# Side-Chain Requirements for a Minibinder Against a DUF551 Protein

A surface that mixes aromatic and aliphatic side chains with amides and carboxylates poses a chemical problem: a binder must cover nonpolar groups without leaving polar ones deprived of both water and hydrogen-bond partners. Such a site occurs on the DUF551 domain-containing protein of Faecalibacterium prausnitzii, the target here of an 82-residue minibinder.

Target sequence: MADYIERGPLLEAFKAKCCEDCPGGYDRAKCKSWCNAADEIALVEDAPAVVPDVQRWRKTAEEPPTEADANEDGCVLSINMNLGDMNTTNWPWNMVAAFPDNLPVWMPLPKKPDLENLEGAQNE

Starting binder sequence: SKKAQIEKWIKVFKKMYYNQAKNDPELEKIVRPLMNEMVDLAYAVLDDKSSGLSEAEKQKKALRIMLDHALAMMKIIQLFNQ

Binder helix 1 initially lies against target G74, C75, P92 and M95, while helix 3 runs from target F99 past W91 to L83. Each candidate is compared with the parent, the best design so far. All structures and effects on binding are computed, and none is measured experimentally.

## 1. L67→D

Binder L67 rests against target W91, M95, F99 and N102. Replacing it with aspartate is predicted to impair binding severely, and no reliable complex emerges. The likely cost is burying a charge among largely nonpolar groups.

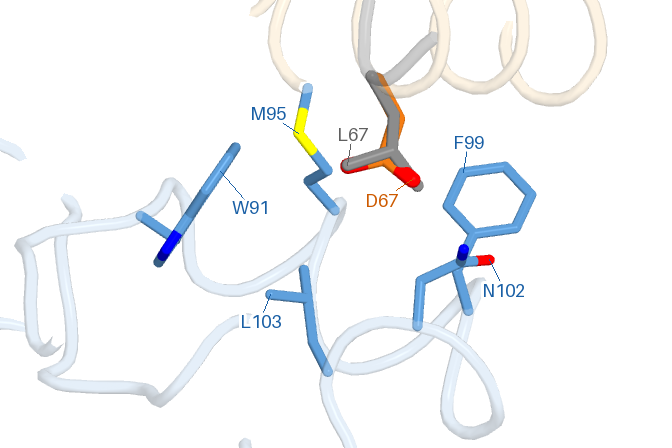
L67→D superimposed on the parent's pose near target W91, M95 and F99, with the old side chain gray, the new one orange and target residues blue. Each close-up shows one of several predicted models, with close polar atoms joined by dashes; some don't hold up in repeat predictions, and the text doesn't count them.

## 2. R64→E + Q78→N

Binder R64 lies against target F99 and hydrogen-bonds to N102, while binder Q78 bonds to target D85. Predicted affinity decreases sharply with the pair, and the binder's placement becomes uncertain. Either the charge reversal or the shorter amide could break a polar contact.

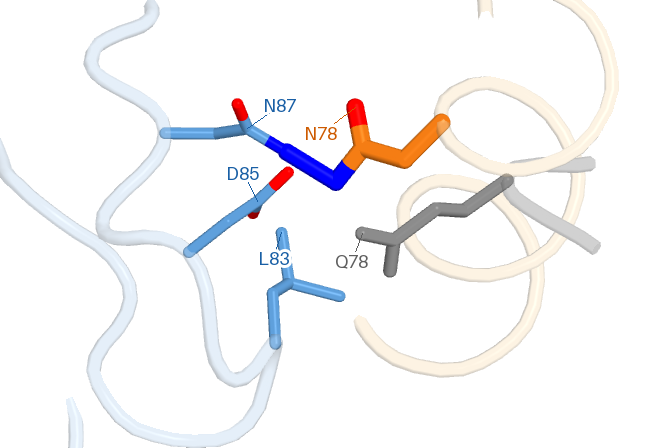
Q78→N beside target L83, D85 and N87.

## 3. L63→I

This mutation exchanges binder L63, which contacts target N94, M95 and F99, for its isomer. The predicted effect is strongly negative, with no dependable pose. Since hydrophobicity hardly changes, shape probably matters: isoleucine branches closer to the backbone.

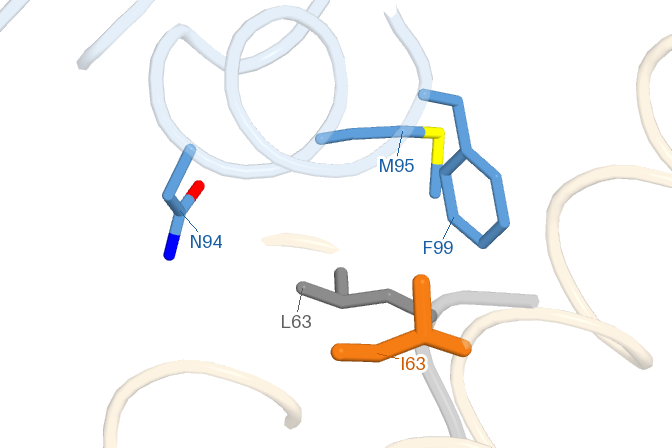
L63→I beside target N94, M95 and F99.

## 4. L67→F + L71→F

Phenylalanine replaces binder L67, which touches target W91, M95, F99 and N102, and binder L71, which touches target N80 and N82. A large decrease in predicted affinity follows, and the binding geometry is unresolved. One or both rings may be too bulky.

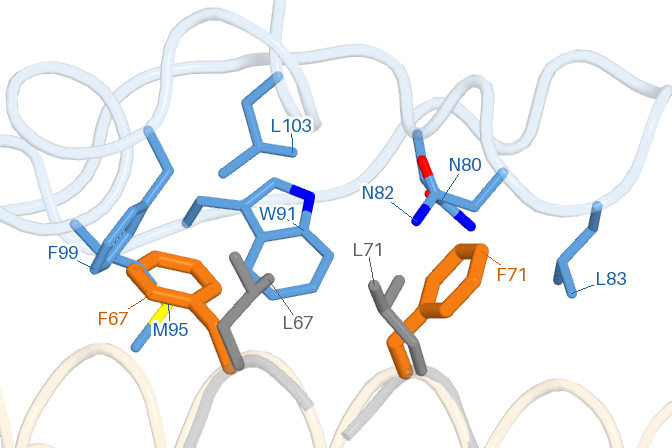
L67→F + L71→F overlaid on the parent's pose, with target N80, N82, W91 and F99.

## 5. R64→Y + M74→K

In the parent, R64 engages target F99 and N102, and binder M74 meets target L83, N87 and W91. Together the mutations are predicted to impair binding greatly. No trustworthy pose is available, but losing arginine's hydrogen bond and charging a nonpolar contact are both plausible causes.

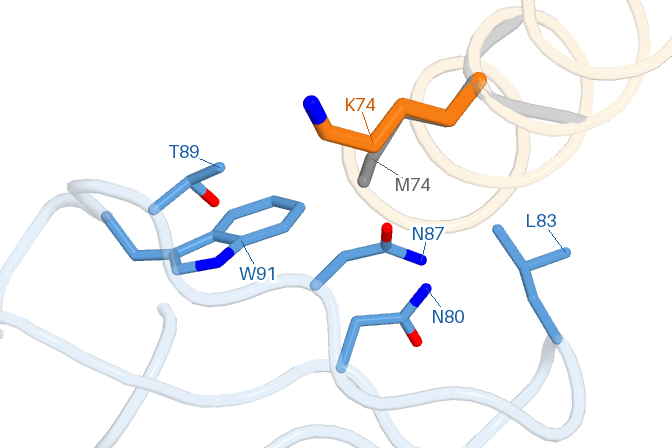
M74→K overlaid on the parent's pose, with target L83, N87 and W91.

## 6. F13→E + L63→Q

Binder F13 and L63 both touch target M95, and the leucine also reaches target N94 and F99. The predicted effect of making both polar is very negative, leaving the complex poorly defined. This suggests that the target methionine needs nonpolar cover, although neither mutation is isolated.

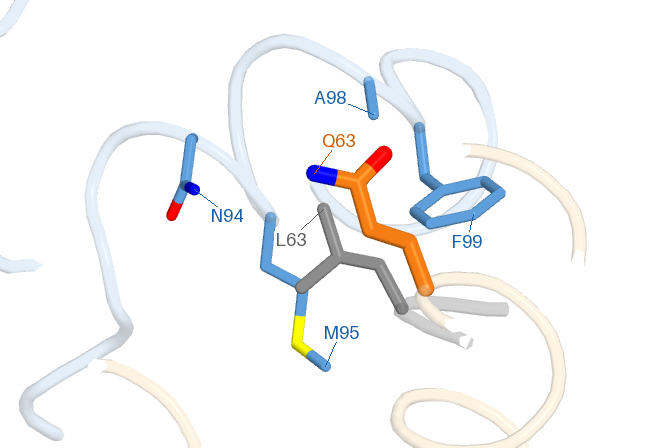
L63→Q among target N94, M95, A98 and F99.

## 7. L63→Y

Tyrosine takes the place of binder L63, next to target N94, M95 and F99. Predicted affinity decreases, though less drastically than with isoleucine. The binder again lacks a reliable placement, consistent with a space shaped for leucine.

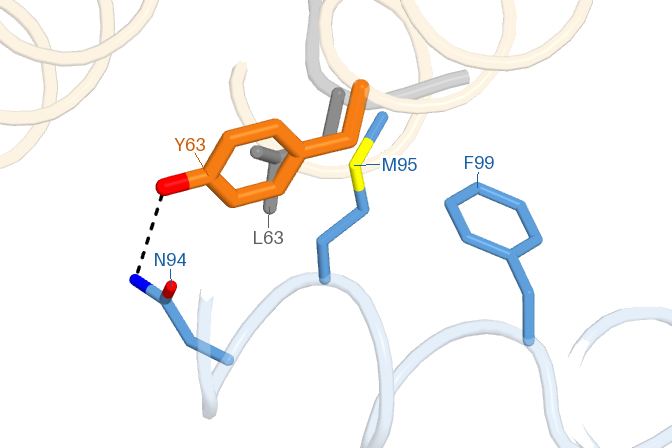
L63→Y beside target N94, M95 and F99.

## 8. A70→N + M74→L

Binder A70 and M74 both contact target W91, and the methionine extends to target L83 and N87. This pair is predicted to impair binding, and its pose is uncertain. Asparagine may crowd the tryptophan, or leucine may lack methionine's flexible reach.

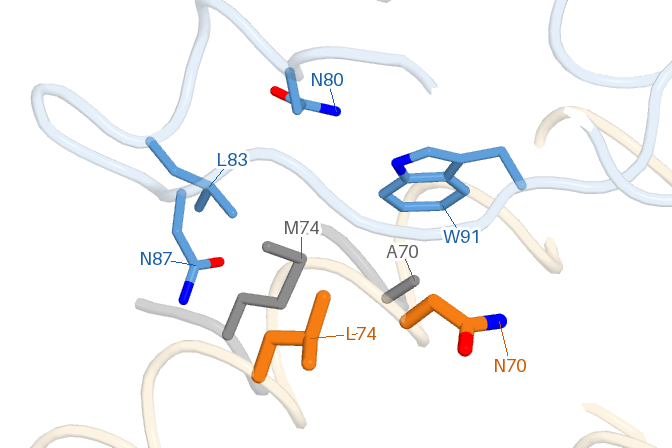
A70→N + M74→L near target N80, L83, N87 and W91.

## 9. W9→V

Binder W9 spreads across target G74, C75 and P92. With the much smaller valine, predicted affinity increases, and this candidate becomes the parent.

Binder V9 retains only target P92, while binder V12 takes up the contact with target C75. Target N94 loses its hydrogen bond from binder Q5 and its contact with binder L63. Removing the bulky indole may let helix 1 settle more comfortably, outweighing those losses.

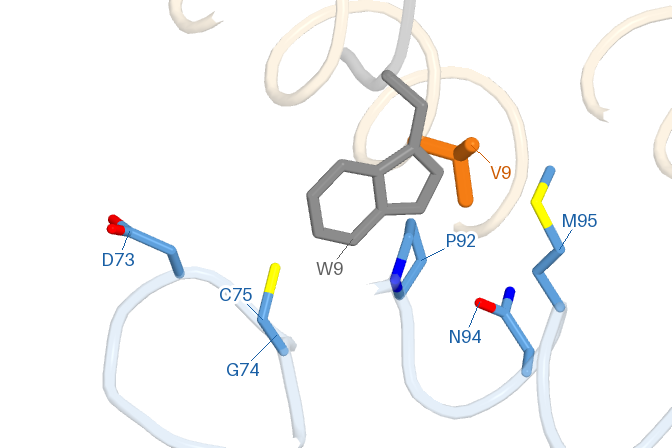
W9→V near target G74, C75 and P92.

## 10. L71→N

In the new parent, L71 lies against target N80, N82 and L83. Asparagine here is predicted to improve binding and is carried forward.

Binder N71 hydrogen-bonds to target N80 and N82 and still rests against the latter, although binder M74 loses contact with target W91. An amide can both donate and accept hydrogen bonds, so it probably satisfies polar groups that leucine merely covers.

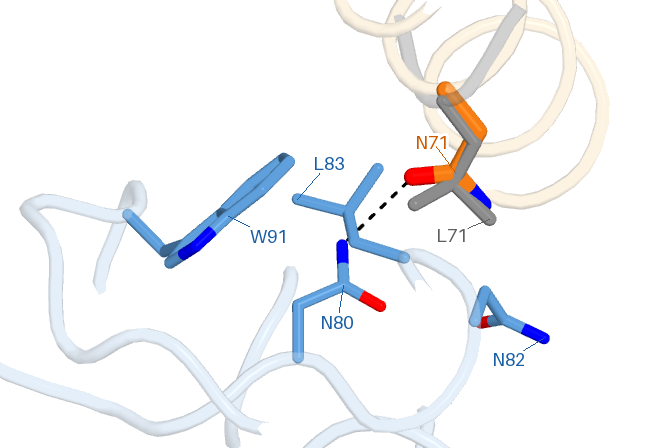
L71→N among target N80, N82, L83 and W91.

## 11. K60→M + R64→M

Binder K60 and R64 both lean on target F99, and the arginine also bonds to target N102. Changing both to methionine has a strongly negative predicted effect.

Both methionines still touch target F99, and binder V12 gains target P92. However, the bond to target N102 disappears, and binder N71 disengages from target N82. Nonpolar contact alone apparently cannot replace what the basic side chains supply.

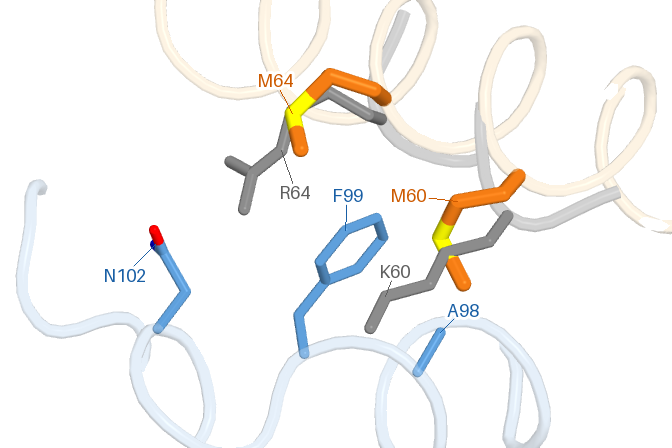
K60→M + R64→M beside target A98, F99 and N102.

## 12. Q5→H + V9→R

Binder Q5 only grazes target W93 and N94, whereas binder V9 sits against target P92. Predicted affinity decreases steeply with these mutations, and no convincing pose results. A long, charged arginine may suit the proline poorly, but the histidine could also contribute.

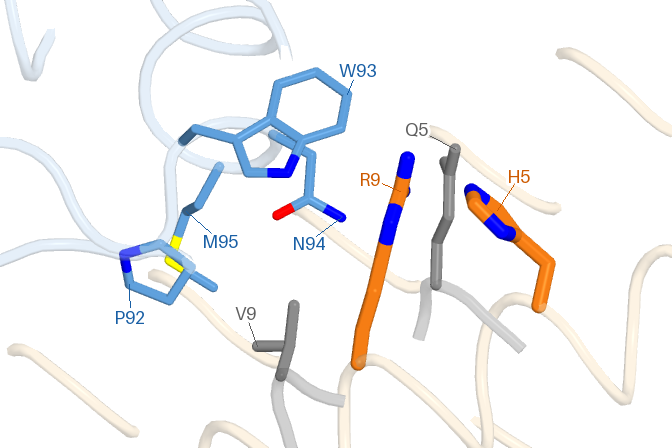
Q5→H + V9→R near target P92, W93 and N94.

## 13. L67→E

Glutamate replaces binder L67 amid target W91, M95, F99 and N102. The mutation is predicted to impair binding severely, leaving the pose in doubt. As with aspartate, stripping water from a carboxylate is the probable penalty.

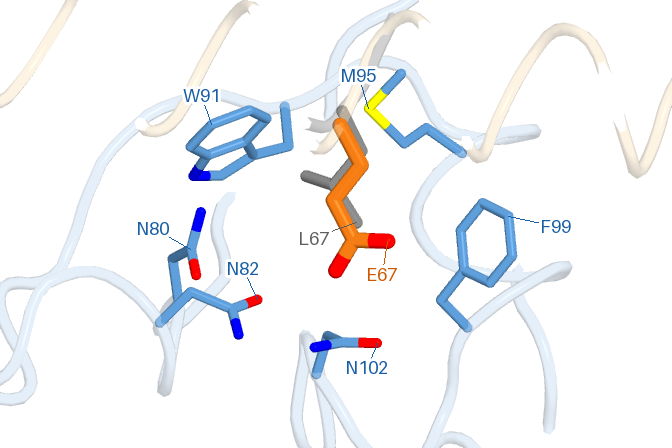
L67→E superimposed on the parent's pose, with target W91, M95, F99 and N102.

## 14. K60→E

This candidate reverses the charge of binder K60, which lies along target F99. The result is a large decrease in predicted affinity.

Glutamate scarcely reaches the ring. Binder R64 and N71 lose their hydrogen bonds to target N102 and N82, respectively, although binder M74 regains target W91. Lysine's length and positive charge probably suit both the aromatic ring and a target that is acidic overall.

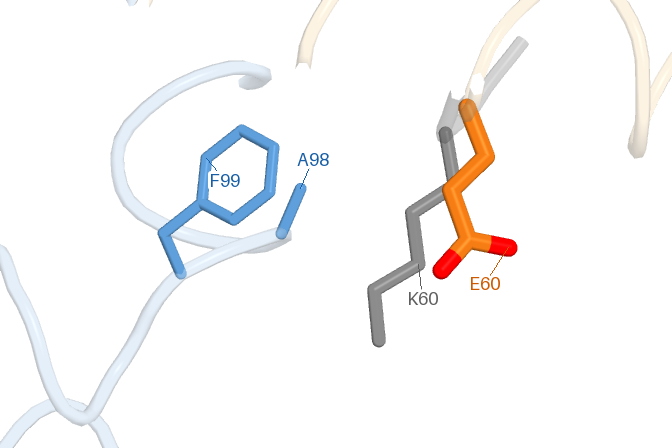
K60→E beside target A98 and F99.

## 15. N71→D

Binder N71 hydrogen-bonds to target N80 and N82. Aspartate leaves predicted affinity essentially unchanged, so the parent keeps asparagine. Both bonds persist, though packing against target N82 does not, suggesting that a short hydrogen-bonding group matters more here than its charge.

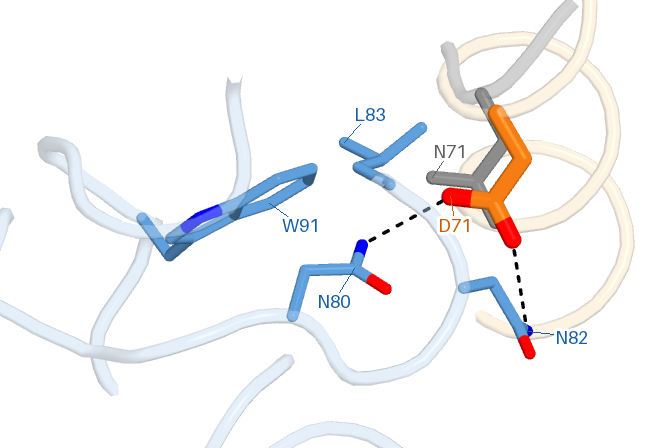
N71→D among target N80, N82, L83 and W91.

## 16. F13→Y + L63→F

Binder F13 now contacts target W91, P92 and M95, and binder L63 contacts target M95 and F99. Enlarging both has a very negative predicted effect, with no credible pose. Crowding is a reasonable inference, in line with the other replacements of L63, although the added hydroxyl may share responsibility.

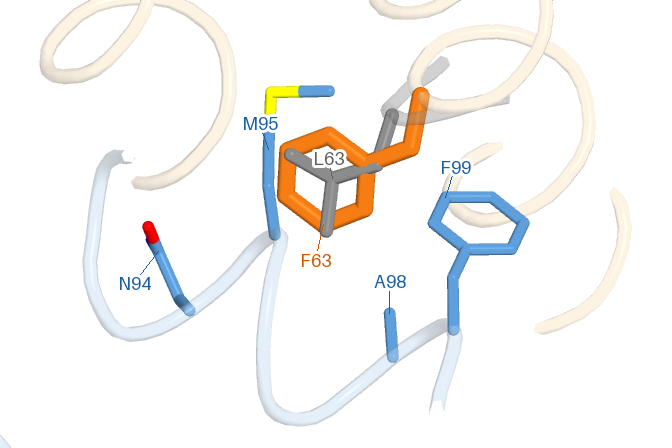
L63→F among target N94, M95, A98 and F99.

## 17. M16→R + A56→E

Neither M16 in binder helix 1 nor A56 in helix 3 touches the target consistently. The predicted effect of the pair is positive, and both mutations enter the parent.

Binder R16 hydrogen-bonds to the backbone of target N90, and binder K8 gains packing against target D73, while binder E56 makes no lasting contact. Arginine's long reach to a backbone carbonyl offers a plausible explanation, but neither mutation is tested alone.

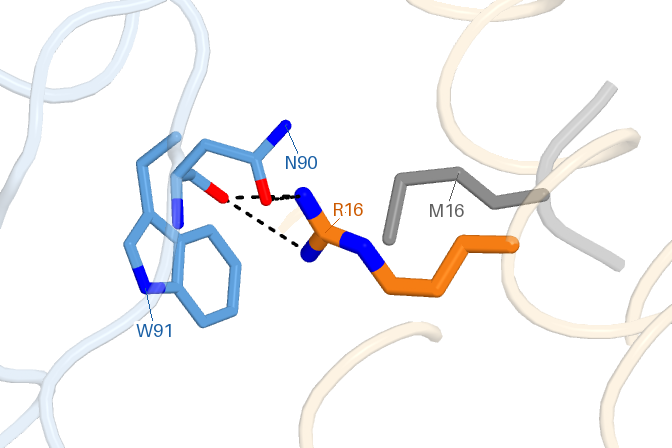
M16→R beside target N90 and W91.

## 18. L67→N

In this parent, L67 touches target M95, F99 and N102. Asparagine is predicted to impair binding greatly.

Binder N67 still meets target M95 and F99 and even hydrogen-bonds to N102. Yet binder R64 loses its own bond to that residue, and binder N71 loses its bond to target N82. The new bond seems to displace an existing one while sacrificing hydrophobic burial.

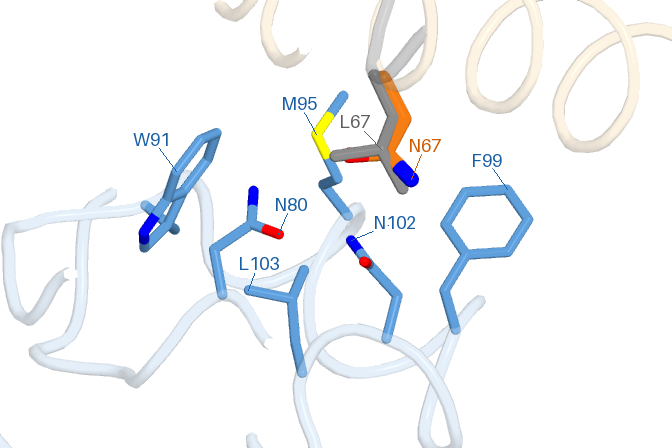
L67→N among target W91, M95, F99 and N102.

## 19. Q5→K + N19→H

Binder Q5 brushes target E67, W93 and N94, while binder N19 has no persistent partner. The predicted effect is about neutral, and the parent is retained. Lysine makes the same marginal contacts and histidine no steady ones, probably because both positions are peripheral.

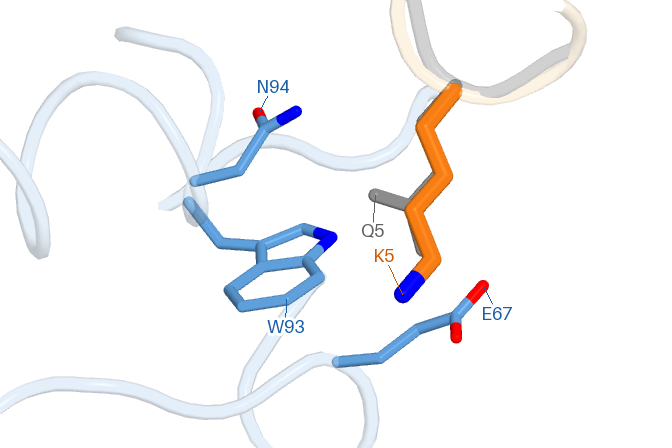
Q5→K near target E67, W93 and N94.

## The resulting design and the preferences of the site

The best design carries W9→V + M16→R + A56→E + L71→N. Its predicted binding is far better than that of the starting design, and its interface is modelled with confidence.

Final binder sequence: SKKAQIEKVIKVFKKRYYNQAKNDPELEKIVRPLMNEMVDLAYAVLDDKSSGLSEEEKQKKALRIMLDHANAMMKIIQLFNQ

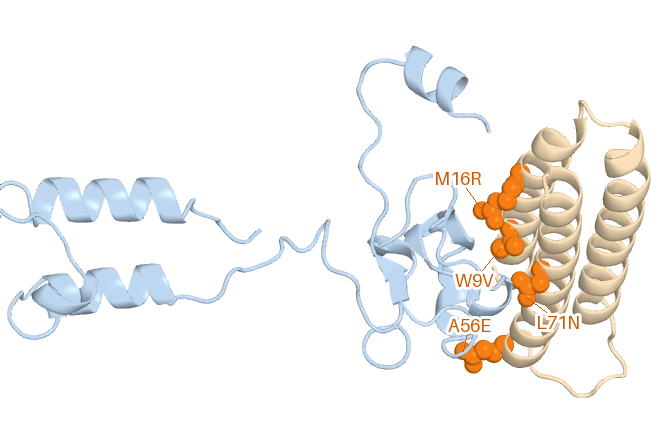
The final complex, with the target pale blue, the binder pale orange and side chains that differ from the start as orange spheres.

The predictions favor a closely fitted nonpolar center: leucines at binder positions 63 and 67 against target M95 and F99. Binder F13 covers target W91, P92 and M95, and binder M74 meets target L83, although both are varied only alongside other mutations. At binder position 9, compact valine is preferred to tryptophan against target P92, with binder V12 covering target C75.

Around this center, the predictions favor polar groups matched to their partners. Binder position 71 takes asparagine or aspartate to bond with target N80 and N82. Long, basic K60 and R64 on the binder lie against target F99, the arginine also bonding to target N102. Binder R16 reaches the backbone of target N90, though its predicted benefit is seen only together with binder E56.

The binder changes to avoid, on these predictions, are acidic or amide side chains at 67, β-branched or aromatic ones at 63, an acid at 60, and removal of both positive charges at 60 and 64.